# Substitutions in a nanobody against a bacterial MmcQ/YjbR protein

The target is a bacterial MmcQ/YjbR family DNA-binding protein.

Target sequence: MDLETIRDFALSFKESSEGFPFDSDTLVFKVAGKMFLLVSLEYNPIKMSLKHLPEKGLDYREQYSSVEGAYHMNKTHWSSVVLDGSIDWETLRSWIQDSHDLVVSSLPKYKQKELRGDA

Starting nanobody, numbered sequentially rather than by an antibody scheme: QVQLVESGGGSVQAGGSLRLSCAASGYTDSILFMAWFRQAPGKGDERVAVILVELGLTNYADSVKGRFTISQDNAKNTVYLQMNSLKPEDTALYYCASISHSNGGFDYDNWGQGTQVTVSS

Modelled complex:
Amino acid sequence: MDLETIRDFALSFKESSEGFPFDSDTLVFKVAGKMFLLVSLEYNPIKMSLKHLPEKGLDYREQYSSVEGAYHMNKTHWSSVVLDGSIDWETLRSWIQDSHDLVVSSLPKYKQKELRGDA
Amino acid sequence: QVQLVESGGGSVQAGGSLRLSCAASGYTDSILFMAWFRQAPGKGDERVAVILVELGLTNYADSVKGRFTISQDNAKNTVYLQMNSLKPEDTALYYCASISHSNGGFDYDNWGQGTQVTVSS
Repeated sequence: MDLETIRDFALSFKESSEGFPFDSDTLVFKVAGKMFLLVSLEYNPIKMSLKHLPEKGLDYREQYSSVEGAYHMNKTHWSSVVLDGSIDWETLRSWIQDSHDLVVSSLPKYKQKELRGDA
Repeated sequence: QVQLVESGGGSVQAGGSLRLSCAASGYTDSILFMAWFRQAPGKGDERVAVILVELGLTNYADSVKGRFTISQDNAKNTVYLQMNSLKPEDTALYYCASISHSNGGFDYDNWGQGTQVTVSS
């Protein structure tokens, strides 16, 4: 699995965008201004950070040695995944989807409807 | 809106240290990144340090790596810049900026007024 596959999926979401606001090696994906996915390109293998409910993060880290807690303030809601091939794409894709959906659920309800196409 | 107020500037001898503070108020939950910029006389703006608030990730300009450290205080909505081993070349107006929510953008949308740092030889 490669960066382009991740980018294509992350950008398929309505009102999603990508950028390098931090440095040239940290790719950030946002939906309606909120970050839901971060890819650290400076590592080999590359790392991907995504949002989750706290209990899901515990489950991921227990099941997969390639998953670790993210940084201090948000380690209960964010995990980093080393993309070493130990986790298949369908699993990673579902985690990216869940991260996106969790972030969308924190938006005002009118925005949630807009993003879901309930115009 | 977000308001940013800097403090901690002043004069120091080369080799000395200073700690700058950037206090954020208003809709601080909307802040994604906080950064320190500086502007020396006759030069353009330089981003010297940036922190991704939610994850605590940091990055530095090459000119300050190993000497400057950006950090945050969760309880005070405050970001710091610890400046060690200061050089005359570090003399500048230092100001903080934030990136908050924008529809798909990554532009800095809040700016502080700045605090002067002067490093004498």

Every structure and binding outcome here is a prediction, with no experimental measurement behind it.

## Candidate 1

Does G to L at position 105, in the binder's CDR3, favour binding or disfavour it?

It is predicted to disfavour it. G105 makes a backbone hydrogen bond to target K30, whereas the leucine variant cannot be placed reliably on the target. A bulky side chain may disturb the loop, though there is no dependable structure to check. The starting sequence remains the template, the best design so far and the basis for the next candidate.

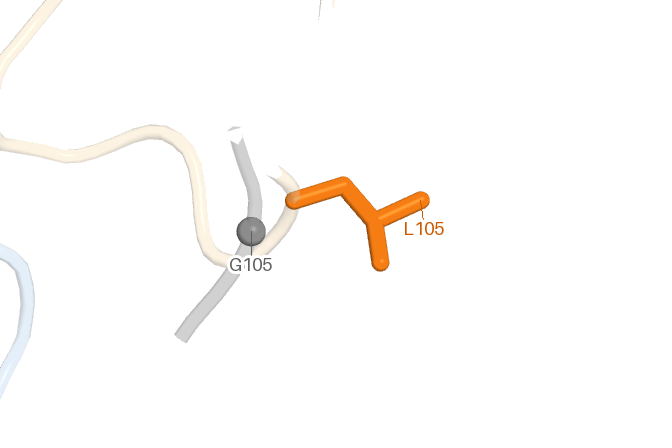
G to L at position 105, with the old side chain gray and the new one orange; target residues, blue in close-ups, are too distant to appear here. Throughout, dashed lines are the polar contacts of just the one model drawn; the text follows the consensus of the predictions, so the two can differ.

## Candidate 2

Is H to N at position 101, in CDR3, worth making?

Probably, yes: a large gain in binding is predicted. H101 rests against target K34, while the smaller asparagine only grazes target G33. Elsewhere, binder N59 gains a hydrogen bond to the backbone of target F22, and binder L32 loses contact with target M35. Since the asparagine itself touches so little, removing the ring may help by letting the binder settle differently. N101 enters the template.

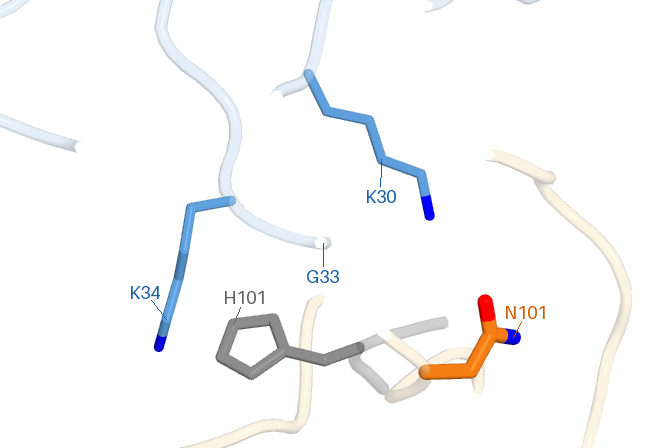
H to N at position 101, with target K30, G33 and K34.

## Candidate 3

Is combining L to Y at position 55, S to G at position 102 and F to Y at position 106 deleterious to binding?

Yes, severely so in the prediction, and no reliable bound arrangement emerges. In the template, CDR2's L55 lies against target M35, Y71 and W78, and CDR3's F106 against target E18, G19, P21, V28 and K30. Binder S102 has no lasting contact. The tyrosines may crowd their sites and the glycine may loosen CDR3, but these effects cannot be separated. None is kept.

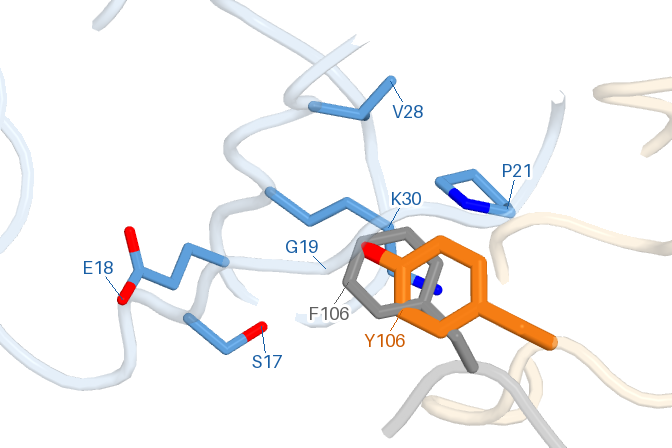
F to Y at position 106, with target S17, E18, G19, P21, V28 and K30.

## Candidate 4

In what direction, if any, would N to R at position 59 move binding?

Predicted binding stays about where it is. Both versions of this CDR2 residue touch target F22. Arginine gives up the hydrogen bond to that residue's backbone and forms salt bridges with target D23 and E42. The lost bond, plus the cost of drawing charged groups out of water, may cancel the benefit. The template keeps N59.

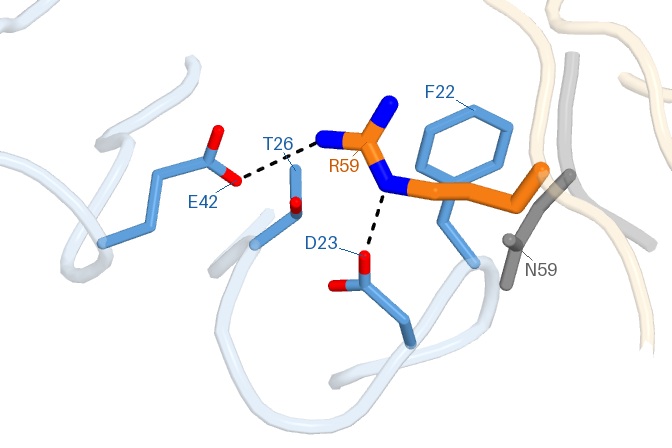
N to R at position 59, with target F22, D23, T26 and E42.

## Candidate 5

Does G to T at position 105 favour binding or disfavour it?

Neither, it seems from the prediction. Threonine preserves the backbone hydrogen bond to target K30, and binder N101 gains one to the same residue without evident benefit. This CDR3 position therefore does not strictly need glycine, and leucine's trouble may lie in its greater size or hydrophobicity. The template is unchanged.

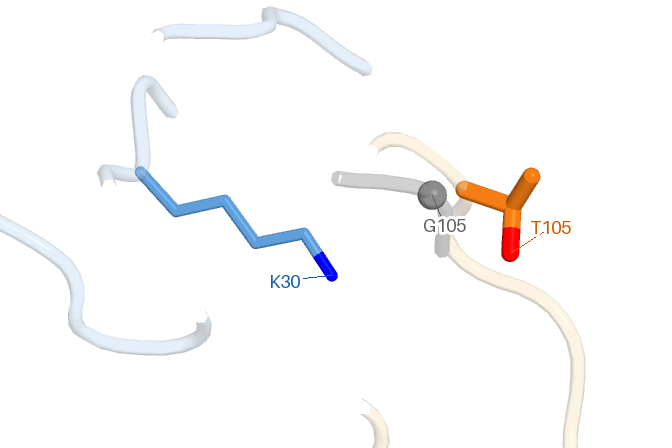
G to T at position 105, with target K30.

## Candidate 6

Is it worth combining F to M at position 33, G to P at position 104 and F to G at position 106?

Probably not; binding is predicted to fall steeply, and the binder's placement becomes uncertain. In the template, CDR1's F33 meets target P21 and F22, CDR3's G104 makes a backbone hydrogen bond to target S17, and binder F106 covers the patch around target P21 and V28. Stripping both aromatic rings from this surface is a plausible cause, but no single substitution can be blamed. The template stands.

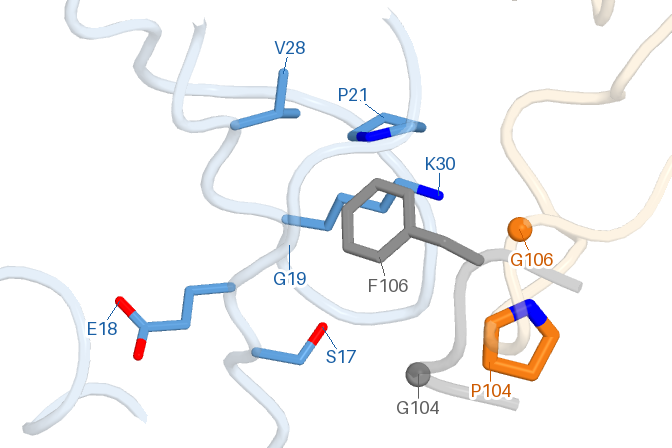
F to G at position 106 and G to P at position 104, with target S17, E18, G19, P21, V28 and K30.

## Candidate 7

Is L to S at position 52, in CDR2, deleterious to binding?

Yes, it is predicted to be. Leucine sits against target M35, while serine touches target F22 instead. Binder E54 loses its hydrogen bond to target W78, and binder L57 shifts from target Y71 to H72. Binder L32 and F33 pick up target G33 and M35 respectively, but this apparently does not replace a nonpolar side chain well matched to methionine. L52 stays.

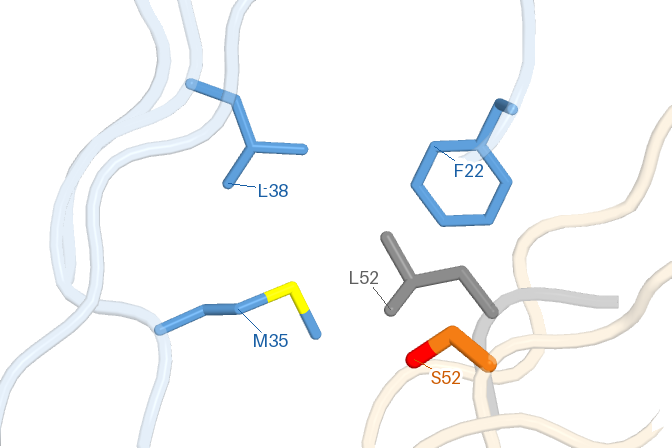
L to S at position 52, with target F22, M35 and L38.

## Candidate 8

Which way, if any, would G to P at position 104 move binding on its own?

Upward, according to the prediction. The backbone hydrogen bond to target S17 survives, and binder L32 regains contact with target M35. Proline restricts a backbone that glycine leaves flexible, so it may hold CDR3 near its bound shape. This also suggests that the loss in candidate 6 involves the other substitutions. P104 joins the template.

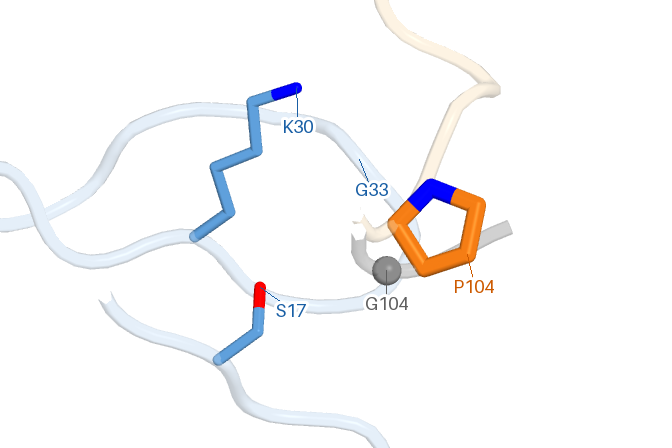
G to P at position 104, with target S17, K30 and G33.

## Candidate 9

Does L to S at position 32, in CDR1, favour binding or disfavour it?

Neither; computed binding is about the same. Leucine leans on target K30 and M35, whereas serine merely brushes K30. Those leucine contacts seem to contribute little overall, a reminder that a residue can touch the target without being needed. The template retains L32.

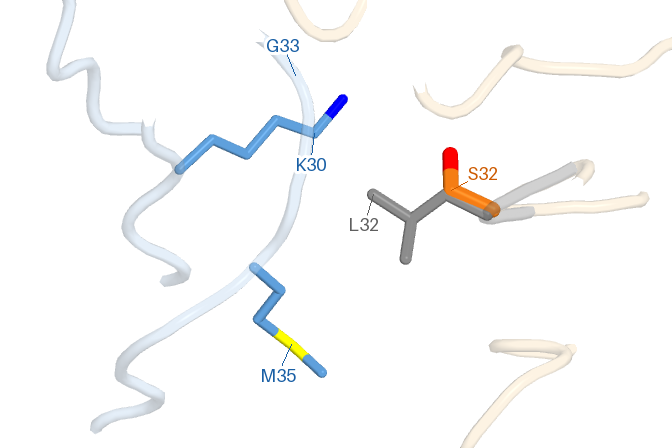
L to S at position 32, with target K30, G33 and M35.

## Candidate 10

What about E to D at position 54, in CDR2: is it worth it?

Probably not, as a large drop in binding is predicted. Glutamate forms a salt bridge with target K51 and lies against target W78, to which it also hydrogen-bonds. Aspartate makes only glancing contact with target M73 and W78. It has the same charge but is one methylene shorter, and apparently cannot reach those polar partners. A new contact between binder L57 and target L38 does not compensate, and the template keeps E54.

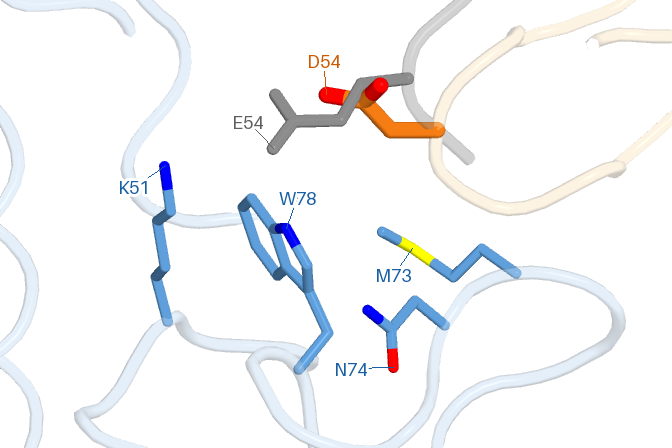
E to D at position 54, with target K51, M73, N74 and W78.

## Candidate 11

Is L to F at position 52 deleterious to binding?

Yes, and the predicted loss is large. Phenylalanine still contacts target M35, but binder L32 and L55 both lose their hold on it. Binder L55 picks up target M73, and binder L57 leaves target Y71. The larger, rigid ring seems to displace its neighbours. Having outperformed both a smaller and a larger replacement, L52 remains.

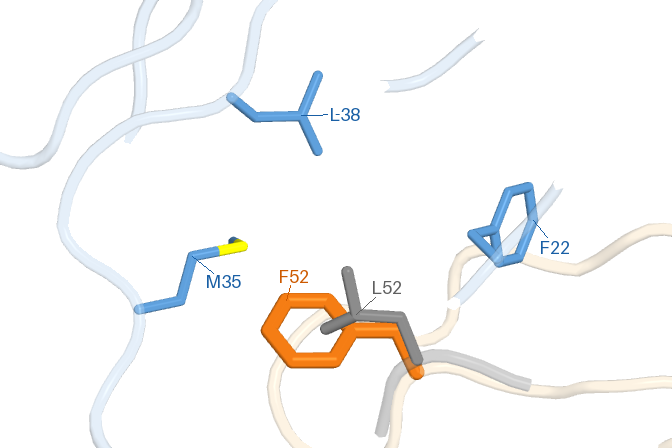
L to F at position 52, with target F22, M35 and L38.

## Candidate 12

In what direction, if any, would L to S at position 32, E to D at position 54 and N to W at position 59 together move binding?

Upward, the prediction says. Binder D54 now forms a salt bridge with target K34, replacing the glutamate's links to target K51 and W78. Binder W59 spreads over target F22 and D23, where asparagine touches only F22. Binder S32 rests on target G33 in place of leucine's K30 and M35 contacts. Binder N101 also settles against G33, while binder L57 loses target Y71.

Alone, the serine is neutral and the aspartate very costly, so context matters. The combination may support a shifted pose in which the shorter acid reaches a different lysine. Tryptophan is not tried alone and cannot take sole credit. All three enter the template.

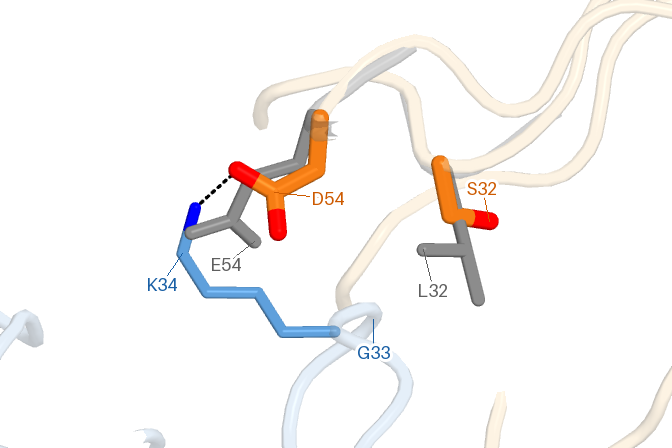
E to D at position 54 and L to S at position 32, with target G33 and K34 and the old binder laid onto the new pose.

## Candidate 13

Does L to F at position 57, in CDR2, favour binding or disfavour it?

It disfavours it, as modelled. The ring keeps leucine's contact with target F22 and adds target L38 and H72, while the binder's framework residue R47 gains a hydrogen bond to the backbone of target F20. These added contacts do not explain the decline. L57 is retained.

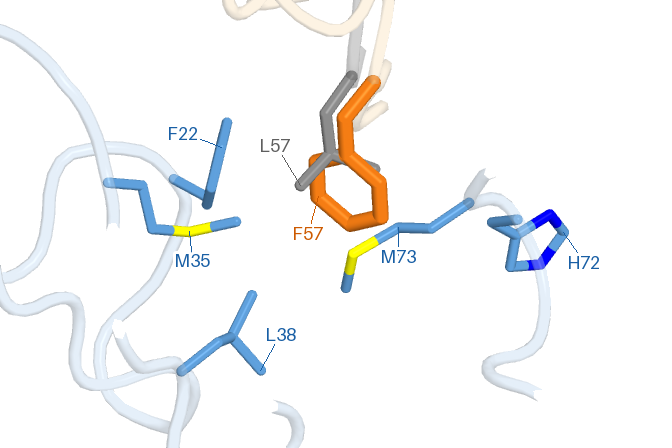
L to F at position 57, with target F22, M35, L38, H72 and M73.

## Candidate 14

Is L to Y at position 55 worthwhile by itself?

Probably not; binding is expected to fall. Like leucine, tyrosine lies against target M35 and W78, and it adds a hydrogen bond to the M35 backbone. Binder R47 also gains one to the backbone of target F20. The contacts give no clear reason for the loss, though a flat ring may fit here less comfortably than a compact, branched side chain. The template keeps L55.

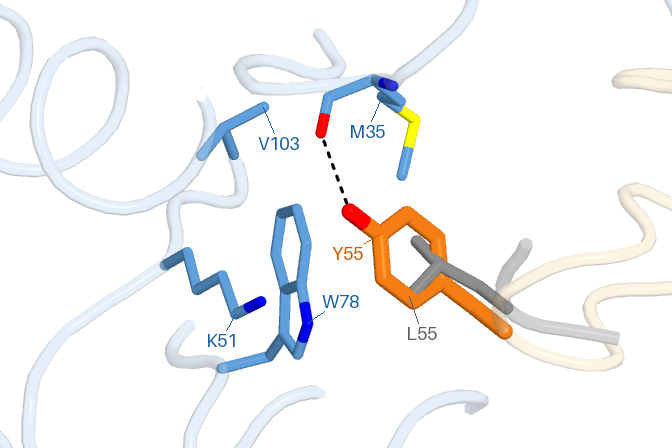
L to Y at position 55, with target M35, K51, W78 and V103.

## Candidate 15

Are F to Y at position 33, T to Y at position 58 and W to M at position 59 jointly deleterious?

Yes, weaker binding is predicted. Binder Y33 keeps target P21 and F22 but loses K30. Binder Y58, like threonine, only skims target F22, and it also brushes H72. Binder M59 meets target F22 and D23 as tryptophan does, with a smaller side chain. Elsewhere, binder L52 gains target F22 and binder F106 loses target S17. Poorer packing may be responsible, but the substitutions are not isolated. None is carried forward.

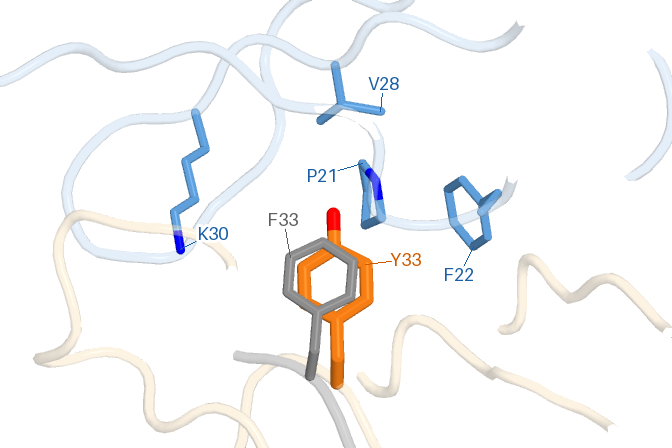
F to Y at position 33, with target P21, F22, V28 and K30.

## Candidate 16

In what direction, if any, would L to F at position 55 move binding?

Sharply downward, by prediction. Phenylalanine retains target M35 and W78 and adds M73, while binder F106 loses target S17. As with tyrosine, the ring may fit poorly and shift the binder. Tyrosine's extra hydrogen bond could be why it suffers less. L55 stays.

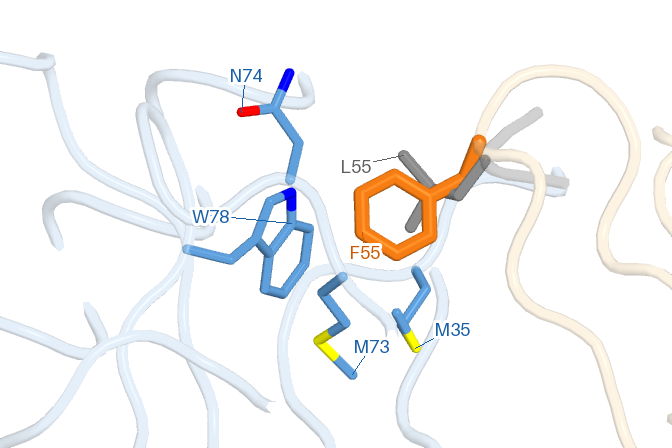
L to F at position 55, with target M35, M73, N74 and W78.

## Which design comes out best?

Candidate 12 does, with a confidently modelled interface and far better predicted binding than the start. It carries L to S at position 32, E to D at position 54, N to W at position 59, H to N at position 101 and G to P at position 104.

Final sequence: QVQLVESGGGSVQAGGSLRLSCAASGYTDSISFMAWFRQAPGKGDERVAVILVDLGLTWYADSVKGRFTISQDNAKNTVYLQMNSLKPEDTALYYCASISNSNPGFDYDNWGQGTQVTVSS

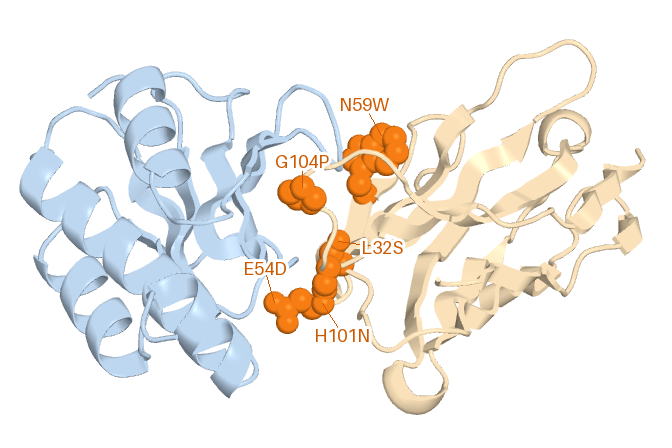
The whole final complex, with the target pale blue, the binder pale orange and the side chains that differ from the start as orange spheres.

## What does this target want from a binder?

The predictions favour nonpolar cover for target P21 and F22, supplied by binder F33, V50, L57, W59 and F106, with binder R47 hydrogen-bonding to the target backbone there. Every candidate that replaces F33 or F106 fares worse, although always with other substitutions present.

In CDR2, they favour leucine at position 52 against target M35, at 55 against M35 and W78, and at 57 against F22. The acid at binder position 54 seems to need a lysine within reach: glutamate pairs with target K51, while aspartate, accompanied by S32 and W59, pairs with target K34.

In CDR3, they favour asparagine at 101, proline at 104 and glycine or threonine at 105, with backbone hydrogen bonds to target S17 and K30 preserved.

They argue against aromatic rings at binder positions 52, 55 and 57, serine at 52, leucine at 105, and shortening the acid at 54 by itself. Overall, predicted binding appears to reward side chains that fit together more than it rewards extra contacts.